# Designing an antibody Fv against riboflavin kinase

The target is riboflavin kinase from Staphylothermus marinus, an enzyme that phosphorylates riboflavin. The site considered here spans several strands, nearby loops and a short C-terminal helix.

Target sequence: MPIKLKGKIVSGLGVGAKYVQLYRGVFNKYLGIDPYPGTLNIDIGQDFFIYTKKLKAKIIPPPRKGLGCVLAYPGILMGIKIYVIKPCITNHGRNILEIISDKNLRKTLNLKDNDIVEIIIYDEEDYSYI

Starting Fv: VH: QVQLQESGPGLVKPSETLSLTCTVSGFLSSKDNLHWVRQAPGKGLEWLGVIRVSGRARYNTPFTSRLTISVDTSKNQFSLKLSSVTAADTAVYYCARSDLGYFDHWGQGTLVTVSS VL: EIVLTQSPDFQSVTPKEKVTITCRASQSVTNPLHWYQQKPDQSPKLLIKHATTLESGIPSRFSGSGSGTDFTLTINSLEAEDAATYYCQQGLTPPPTFGQGTKLEIK

Structure prediction before any mutation:
Amino acid sequence: MPIKLKGKIVSGLGVGAKYVQLYRGVFNKYLGIDPYPGTLNIDIGQDFFIYTKKLKAKIIPPPRKGLGCVLAYPGILMGIKIYVIKPCITNHGRNILEIISDKNLRKTLNLKDNDIVEIIIYDEEDYSYI
Amino acid sequence: QVQLQESGPGLVKPSETLSLTCTVSGFLSSKDNLHWVRQAPGKGLEWLGVIRVSGRARYNTPFTSRLTISVDTSKNQFSLKLSSVTAADTAVYYCARSDLGYFDHWGQGTLVTVSS
Amino acid sequence: EIVLTQSPDFQSVTPKEKVTITCRASQSVTNPLHWYQQKPDQSPKLLIKHATTLESGIPSRFSGSGSGTDFTLTINSLEAEDAATYYCQQGLTPPPTFGQGTKLEIK
């Protein structure tokens, strides 16, 4: 059963573009997307860890020695395919979801800080229906 | 442009296996979902199952014991086998492609009649 | 699974009139519901995706609306070629499901 979450769009730290670009190759190889360099950040007001126990993430290996692996959860935001990403080695700081897509989500969907959005997050098995 | 075309026997005897092939022309990416949908005469549309190009298949619950969907990427084909058919399996069978949960390409459909 | 219930099952309609077909979902569908037209002896044809977005090449007399559980397909000025069966469909909550269909006839 897919998971539906509401959240508030928040300003990022400004470093998302750098990290997405650093991982671009592995995101392309393992997720099949060429990601827009940046993340959309969504505050869901609760710990995402509640859901990660029940979801099978795609495990993305580090692009080179010294970098961490990434967990990716497939999803949908307003009709656009997305991935929620998080580092493999930490569960802290868990109310903010970082979202990547092959599109500039703010521009494409005309999203602003404090807008409320709903996302659907899939188990990889359920994603095969989409 | 992706085009889909069903092929297979139009008549199948009860208790035998219904076997259909969908030939895909055009570009087919690893992210495409390839479906079988059927329509009994005078009735609505019924989703049977889906396969990804990787070979992973999922089936509608009533068909899990009788239905197999497979893909042959070397021939750009995917296929349906439905075992132990009865008259209730008489239908037009469509292959279709989906993106984001809607079906944007459909084959012409092929009528399969289950009759002795 | 999500059950889609269309209304009416059948309607005899006069050309140039406004026609409304409804689709009710058994639970809230977060993302849009899709609409298909099927003419006799033809495959289904996508009309509207994401509840409101008209597919390329579809006449502007067709429109869609709704959210949550209640969705509507509207034909603003019916033409004779619109005689067909119409289906709603959802696919973002597996498994994909269709409404039972609404048949429109002219006259």

Every structure and binding effect described here is inferred by computation, and none is measured. Binder residues are marked HC (heavy chain) or LC (light chain), and unmarked residues belong to the target. Numbering is sequential along each chain and follows no antibody scheme. Each design is made from the best one so far, called the reference, and compared with it. The first reference is the starting Fv, which cannot be placed reliably on the target.

1. LC T30V replaces a CDR-L1 hydroxyl with a methyl group, at a position with no assignable contacts. The design scores below the reference and is dropped. Its placement remains uncertain, so contacts offer no explanation.

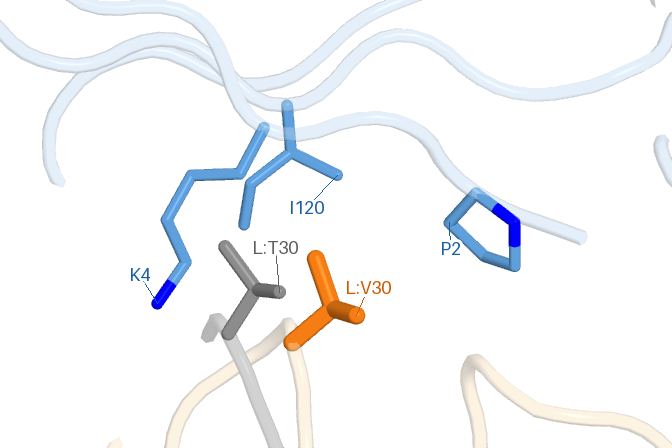
LC T30V near Pro2, Lys4 and Ile120, with the old binder overlaid on the new pose, the old side chain gray, the new one orange and target residues blue. In every panel, a dashed line is a polar contact in that particular model; the discussion ignores those that don't recur across predictions.

2. HC R52K/R56K with LC T30V pairs the same valine with two charge-preserving swaps in CDR-H2, where the arginines have no known partners. The calculation disfavors the set. No dependable binding mode emerges to show why.

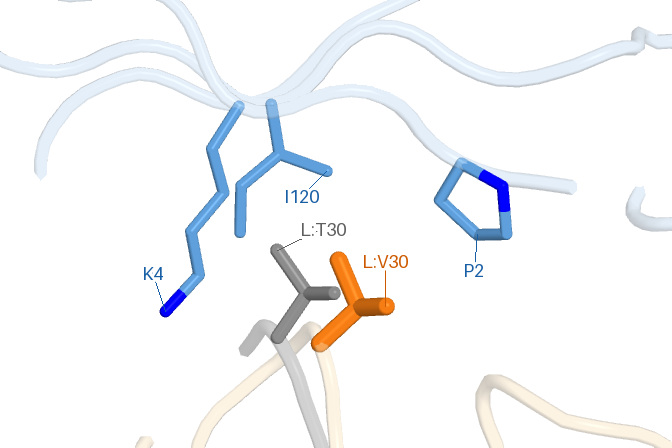
LC T30V beside Pro2, Lys4 and Ile120, with the old binder overlaid.

3. HC R58T with LC V29D/P94Q removes a positive charge, adds a negative one and replaces a CDR-L3 proline. This is predicted to weaken binding. The Fv still has no settled position, and the effects of charge and loop flexibility cannot be separated.

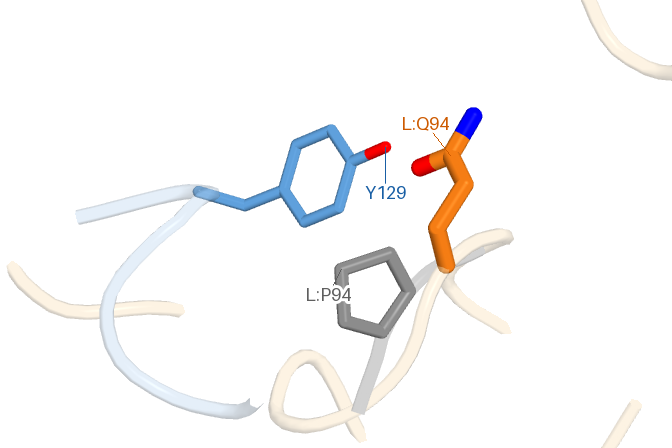
LC P94Q near Tyr129, with the old binder overlaid.

4. HC L100F with LC N31G puts an aromatic ring in CDR-H3 and removes a side chain from CDR-L1. The result scores slightly below the reference. The modelled complex is too uncertain to explain the difference.

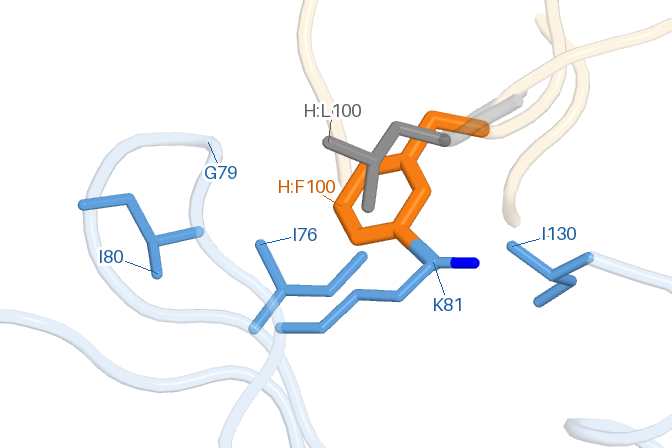
HC L100F with Ile76, Gly79, Ile80, Lys81 and Ile130.

5. HC V50T with LC L92N turns two hydrophobic side chains into polar ones of similar size. The pair is disfavored. Losing nonpolar surface may be the cost, though there is no trustworthy pose to support that reading.

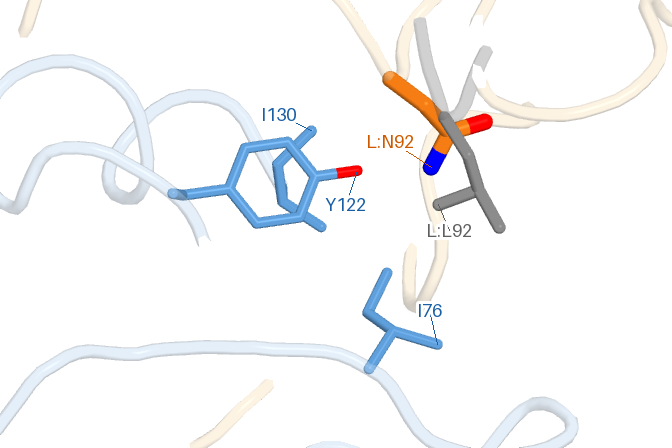
LC L92N with Ile76, Tyr122 and Ile130.

6. HC L100F with LC T52N/G91A combines the phenylalanine with a polar swap in CDR-L2 and an added methyl in CDR-L3. It scores about level with the reference, again without a reliable placement. The starting Fv is kept.

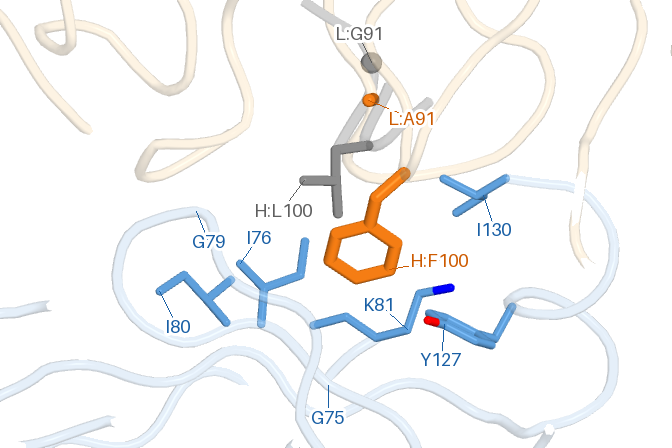
HC L100F and LC G91A near Ile76, Gly79, Lys81, Tyr127 and Ile130.

7. HC R56K/L100I with LC P32M alters three loops, none with established contacts. The design scores far above the reference and replaces it. The Fv now has a defined pose, with HC Ile100 resting against Gly79, while HC Lys56 only grazes Tyr129 and LC Met32 brushes Ile76. Such sparse contacts suggest that loop shape matters, perhaps through release of the proline's backbone constraint, but no single mutation can be credited.

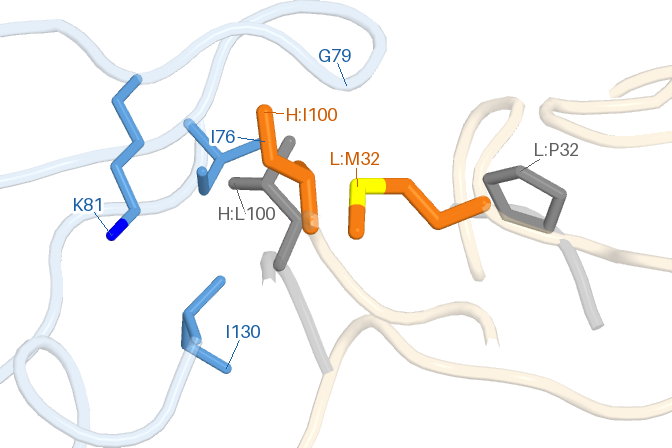
HC L100I and LC P32M with Ile76, Gly79, Lys81 and Ile130.

8. HC R52Y/A57F with LC Q27Y introduces three aromatic rings. HC Arg52 hydrogen-bonds to the Ser128 backbone and lies against Ser128 and Tyr129, while HC Ala57 just reaches Tyr129 and LC Gln27 skims Lys4. Predicted binding is essentially unchanged, and the reference stays. HC Tyr52 loses the hydrogen bond, but HC Lys56 takes it over, the HC Phe57 backbone bonds to Tyr129, and LC Tyr27 meets Met1. These gains may offset packing lost at Tyr129 and Glu118.

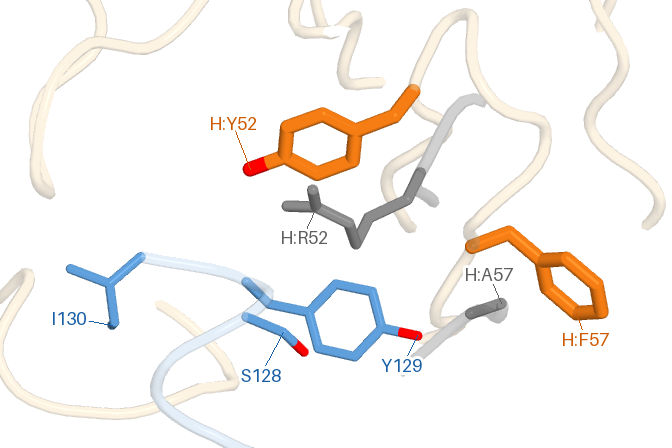
HC R52Y/A57F with Ser128, Tyr129 and Ile130.

9. HC R52K/I100F with LC G91A changes the arginine on Ser128 and Tyr129, the isoleucine on Gly79, and a glycine in faint contact with Ile130. The calculation strongly disfavors it. HC Phe100 spreads across Ile76, Gly79, Ile80, Lys81 and Ile130, but HC Lys52 lacks the Tyr129 contact and LC Thr30 leaves Glu118. The added bulk may shift the Fv, so a broader contact need not mean a better fit.

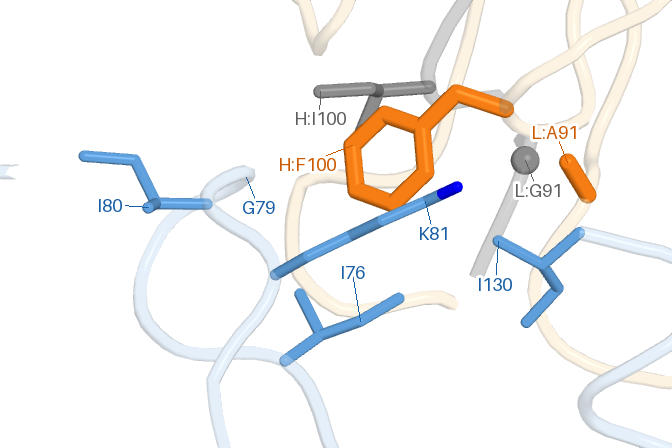
HC I100F and LC G91A with Ile76, Gly79, Ile80, Lys81 and Ile130.

10. LC N31F/L92H replaces an asparagine at the fringe of Met78 and Gly79, and a leucine that sits on Ile120 and hydrogen-bonds through its backbone to Tyr122. The design falls far below the reference, and its placement becomes unreliable. Polar histidine may suit Ile120 poorly, or the phenylalanine may lack room.

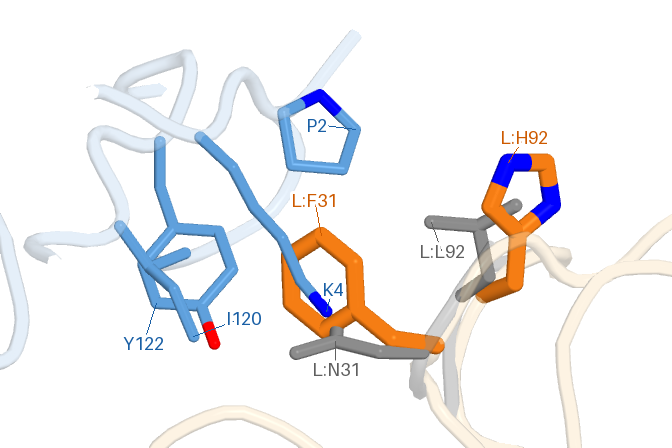
LC N31F/L92H near Pro2, Lys4, Ile120 and Tyr122, with the old binder overlaid.

11. HC R58Y comes with LC T30V/N31S. HC Arg58 forms a salt bridge with Asp126 and leans on Tyr129, LC Thr30 contacts Glu118 and Ile120, and LC Asn31 skirts Met78 and Gly79. The mutations are predicted to weaken binding. HC Tyr58 keeps Tyr129 and hydrogen-bonds to Ser128, LC Val30 adds Lys4, and LC Ser31 has no lasting partner. Losing the salt bridge is a plausible cost, as is the departure of HC Ile100 from Gly79.

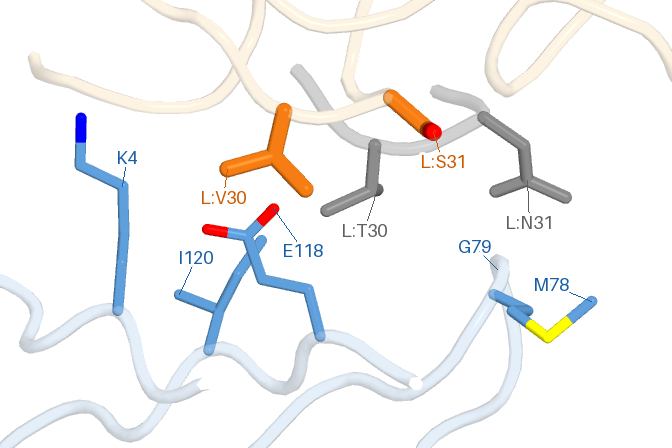
LC T30V/N31S with Lys4, Met78, Gly79, Glu118 and Ile120.

12. LC G91A, on its own, adds a methyl to the glycine near Ile130. It scores below the reference. The alanine makes only glancing contact with Tyr122 and Ile130. Although HC Lys31 gains Gly32 and Ile33, HC Asn33 and HC Arg52 both lose Tyr129, and the arginine's bond to Ser128 breaks. Even a small side chain here seems to disturb how the heavy chain sits on the helix.

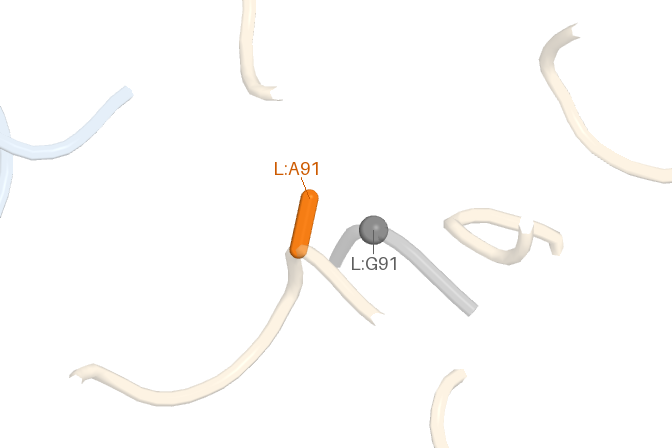
LC G91A, with no target residue close enough to draw.

13. HC L34F/R52K with LC N31Q changes a leucine with no steady target partner, the arginine on Ser128 and Tyr129, and the asparagine near Met78 and Gly79. The calculation favors this design, which becomes the reference. HC Lys52 keeps the arginine's contacts and adds a hydrogen bond to the Ser128 side chain, while LC Met32 settles onto Ile120. Either gain could contribute. HC Phe34 and LC Gln31 make no persistent contact, so any effect of theirs is probably indirect.

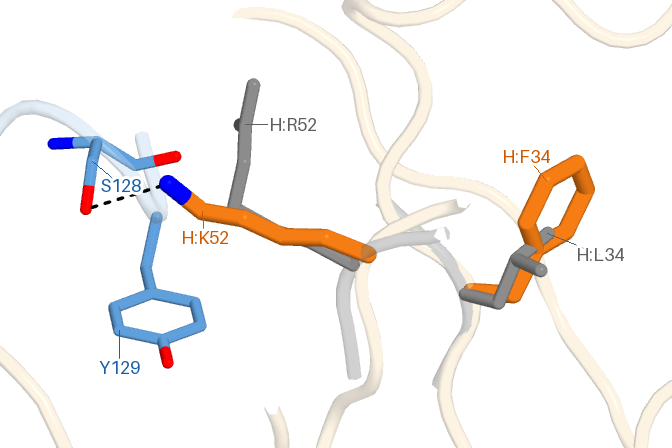
HC L34F/R52K with Ser128 and Tyr129.

14. HC K52S with LC Q27I/H50L shortens the lysine on Ser128 and Tyr129, and replaces a glutamine on Met1 and a histidine on Gly79. The design scores about the same and is not adopted. HC Ser52 no longer holds the target, whereas LC Ile27 and LC Leu50 keep their predecessors' partners. Either the lysine's bonds are dispensable or the more hydrophobic light-chain contacts compensate.

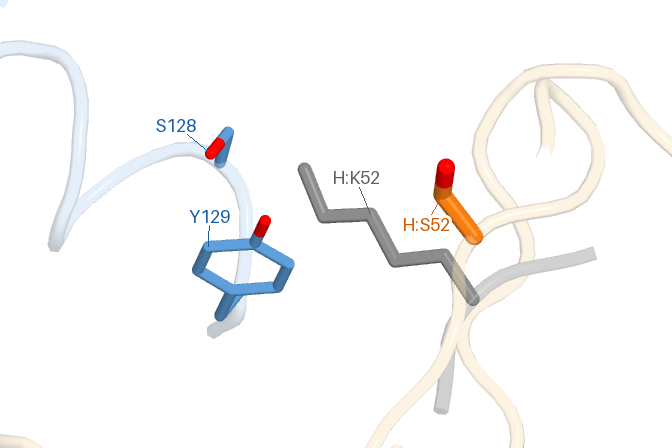
HC K52S with Ser128 and Tyr129.

15. LC V29I/T30V enlarges a valine with no stable target contact and replaces the threonine lying against Lys4, Glu118 and Ile120. The pair is predicted to strengthen binding and is carried forward. LC Val30 keeps the same partners, and LC Ile29 gains none. Valine may better match Ile120 and the aliphatic stems of the charged residues. However, it also appears in disfavored designs 1, 2 and 11, so any benefit probably depends on context, or comes from LC Ile29 supporting the loop.

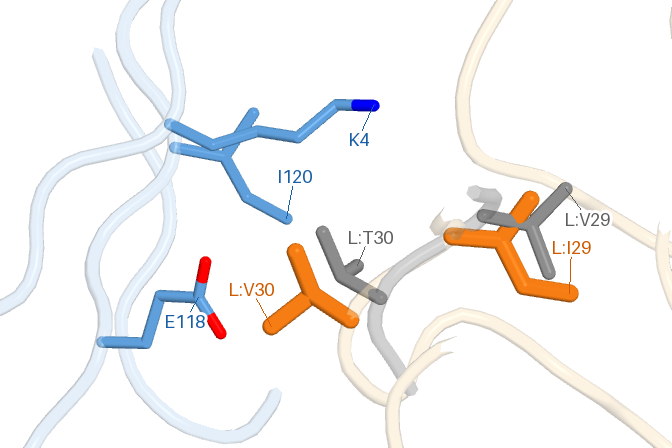
LC V29I/T30V with Lys4, Glu118 and Ile120.

16. LC P95L replaces a CDR-L3 proline that has no regular contact with the target. The design scores slightly above the reference and takes its place. The leucine also stays off the target, but neighboring LC Pro94 now presses against Asp126 and Tyr129. A less constrained backbone may let the loop approach the helix.

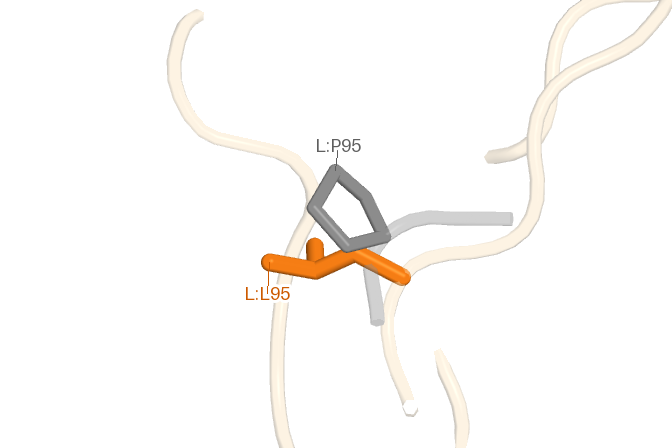
LC P95L, with no target residue near enough to show.

17. HC N33W/V50F with LC S28Q enlarges three interface residues. HC Asn33 bonds to the Ser128 backbone and joins HC Val50 against Tyr129, while the LC Ser28 backbone bonds to Lys4. Predicted binding weakens sharply. Both new rings reach Tyr129, and LC Gln28 adds a hydrogen bond to Glu118. But the asparagine's bond is gone, and HC Lys52 loses its packing on the helix and its bond to the Ser128 side chain, suggesting that the rings crowd it out.

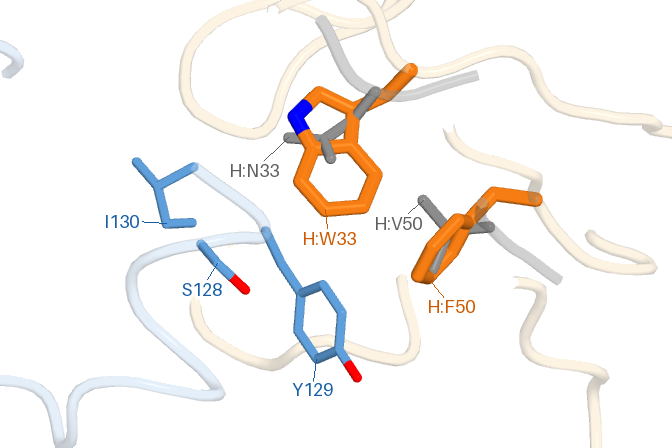
HC N33W/V50F with Ser128, Tyr129 and Ile130.

18. HC K56W/I100V with LC L92W replaces a lysine salt-bridged to Glu125, the isoleucine on Gly79 and Lys81, and the leucine contacting Pro2, Ile120 and Tyr122. The set is heavily disfavored. HC Trp56 loses the salt bridge and scarcely reaches Tyr129. HC Val100 adds Ile76 and a backbone hydrogen bond with Ile130, and LC Trp92 keeps the leucine's partners, although LC Thr93 leaves Met1. The lost charge pair and the bulk in CDR-L3 are both plausible causes.

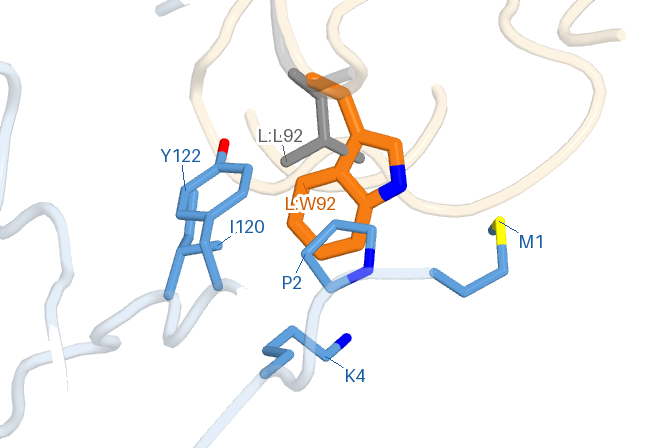
LC L92W with Met1, Pro2, Lys4, Ile120 and Tyr122.

Design 16 is the best overall, scoring far above the start with a confidently modelled interface. It carries HC L34F/R52K/R56K/L100I and LC V29I/T30V/N31Q/P32M/P95L.

Final Fv: VH: QVQLQESGPGLVKPSETLSLTCTVSGFLSSKDNFHWVRQAPGKGLEWLGVIKVSGKARYNTPFTSRLTISVDTSKNQFSLKLSSVTAADTAVYYCARSDIGYFDHWGQGTLVTVSS VL: EIVLTQSPDFQSVTPKEKVTITCRASQSIVQMLHWYQQKPDQSPKLLIKHATTLESGIPSRFSGSGSGTDFTLTINSLEAEDAATYYCQQGLTPLPTFGQGTKLEIK

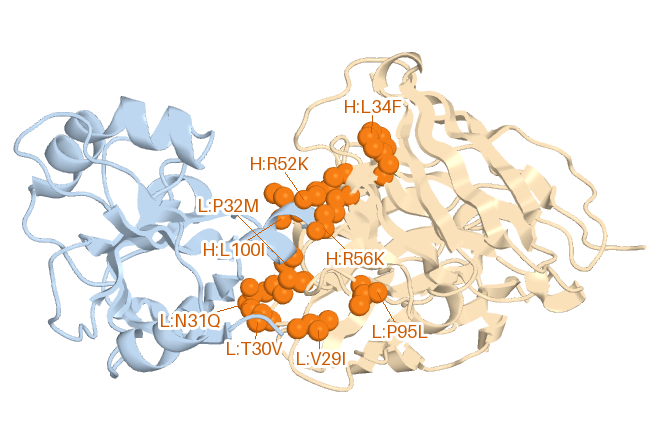
The final complex, with the target pale blue, the binder pale orange and side chains that differ from the start as orange spheres.

At the target's C-terminal helix, the predictions favor positive charge and compact packing. HC Lys56 pairs with Glu125, and HC Arg58 with both Glu125 and Asp126. HC Asn33, HC Val50 and LC Pro94 fit around Tyr129, while HC Asn33 and HC Lys52 hydrogen-bond to Ser128, although HC position 52 appears fairly tolerant. Outside the helix, HC Lys31 bonds to the Gly32 backbone.

On the strands and adjoining loops, they favor medium-sized hydrophobic side chains: LC Val30, LC Met32 and LC Leu92 around Ile120, and HC Ile100 against Gly79 and Lys81. Loop shape also seems to count, since the largest predicted gain includes replacing LC Pro32, and replacing LC Pro95 helps slightly without direct contact.

The most direct warning is to keep LC Gly91, where alanine alone is disfavored. Combined mutations also argue, less conclusively, against removing the positive charge at HC 56 or 58, placing large rings at HC 33 and 50, or making LC 92 polar or bulky. Added contacts appear to offer little when they displace those already holding the helix.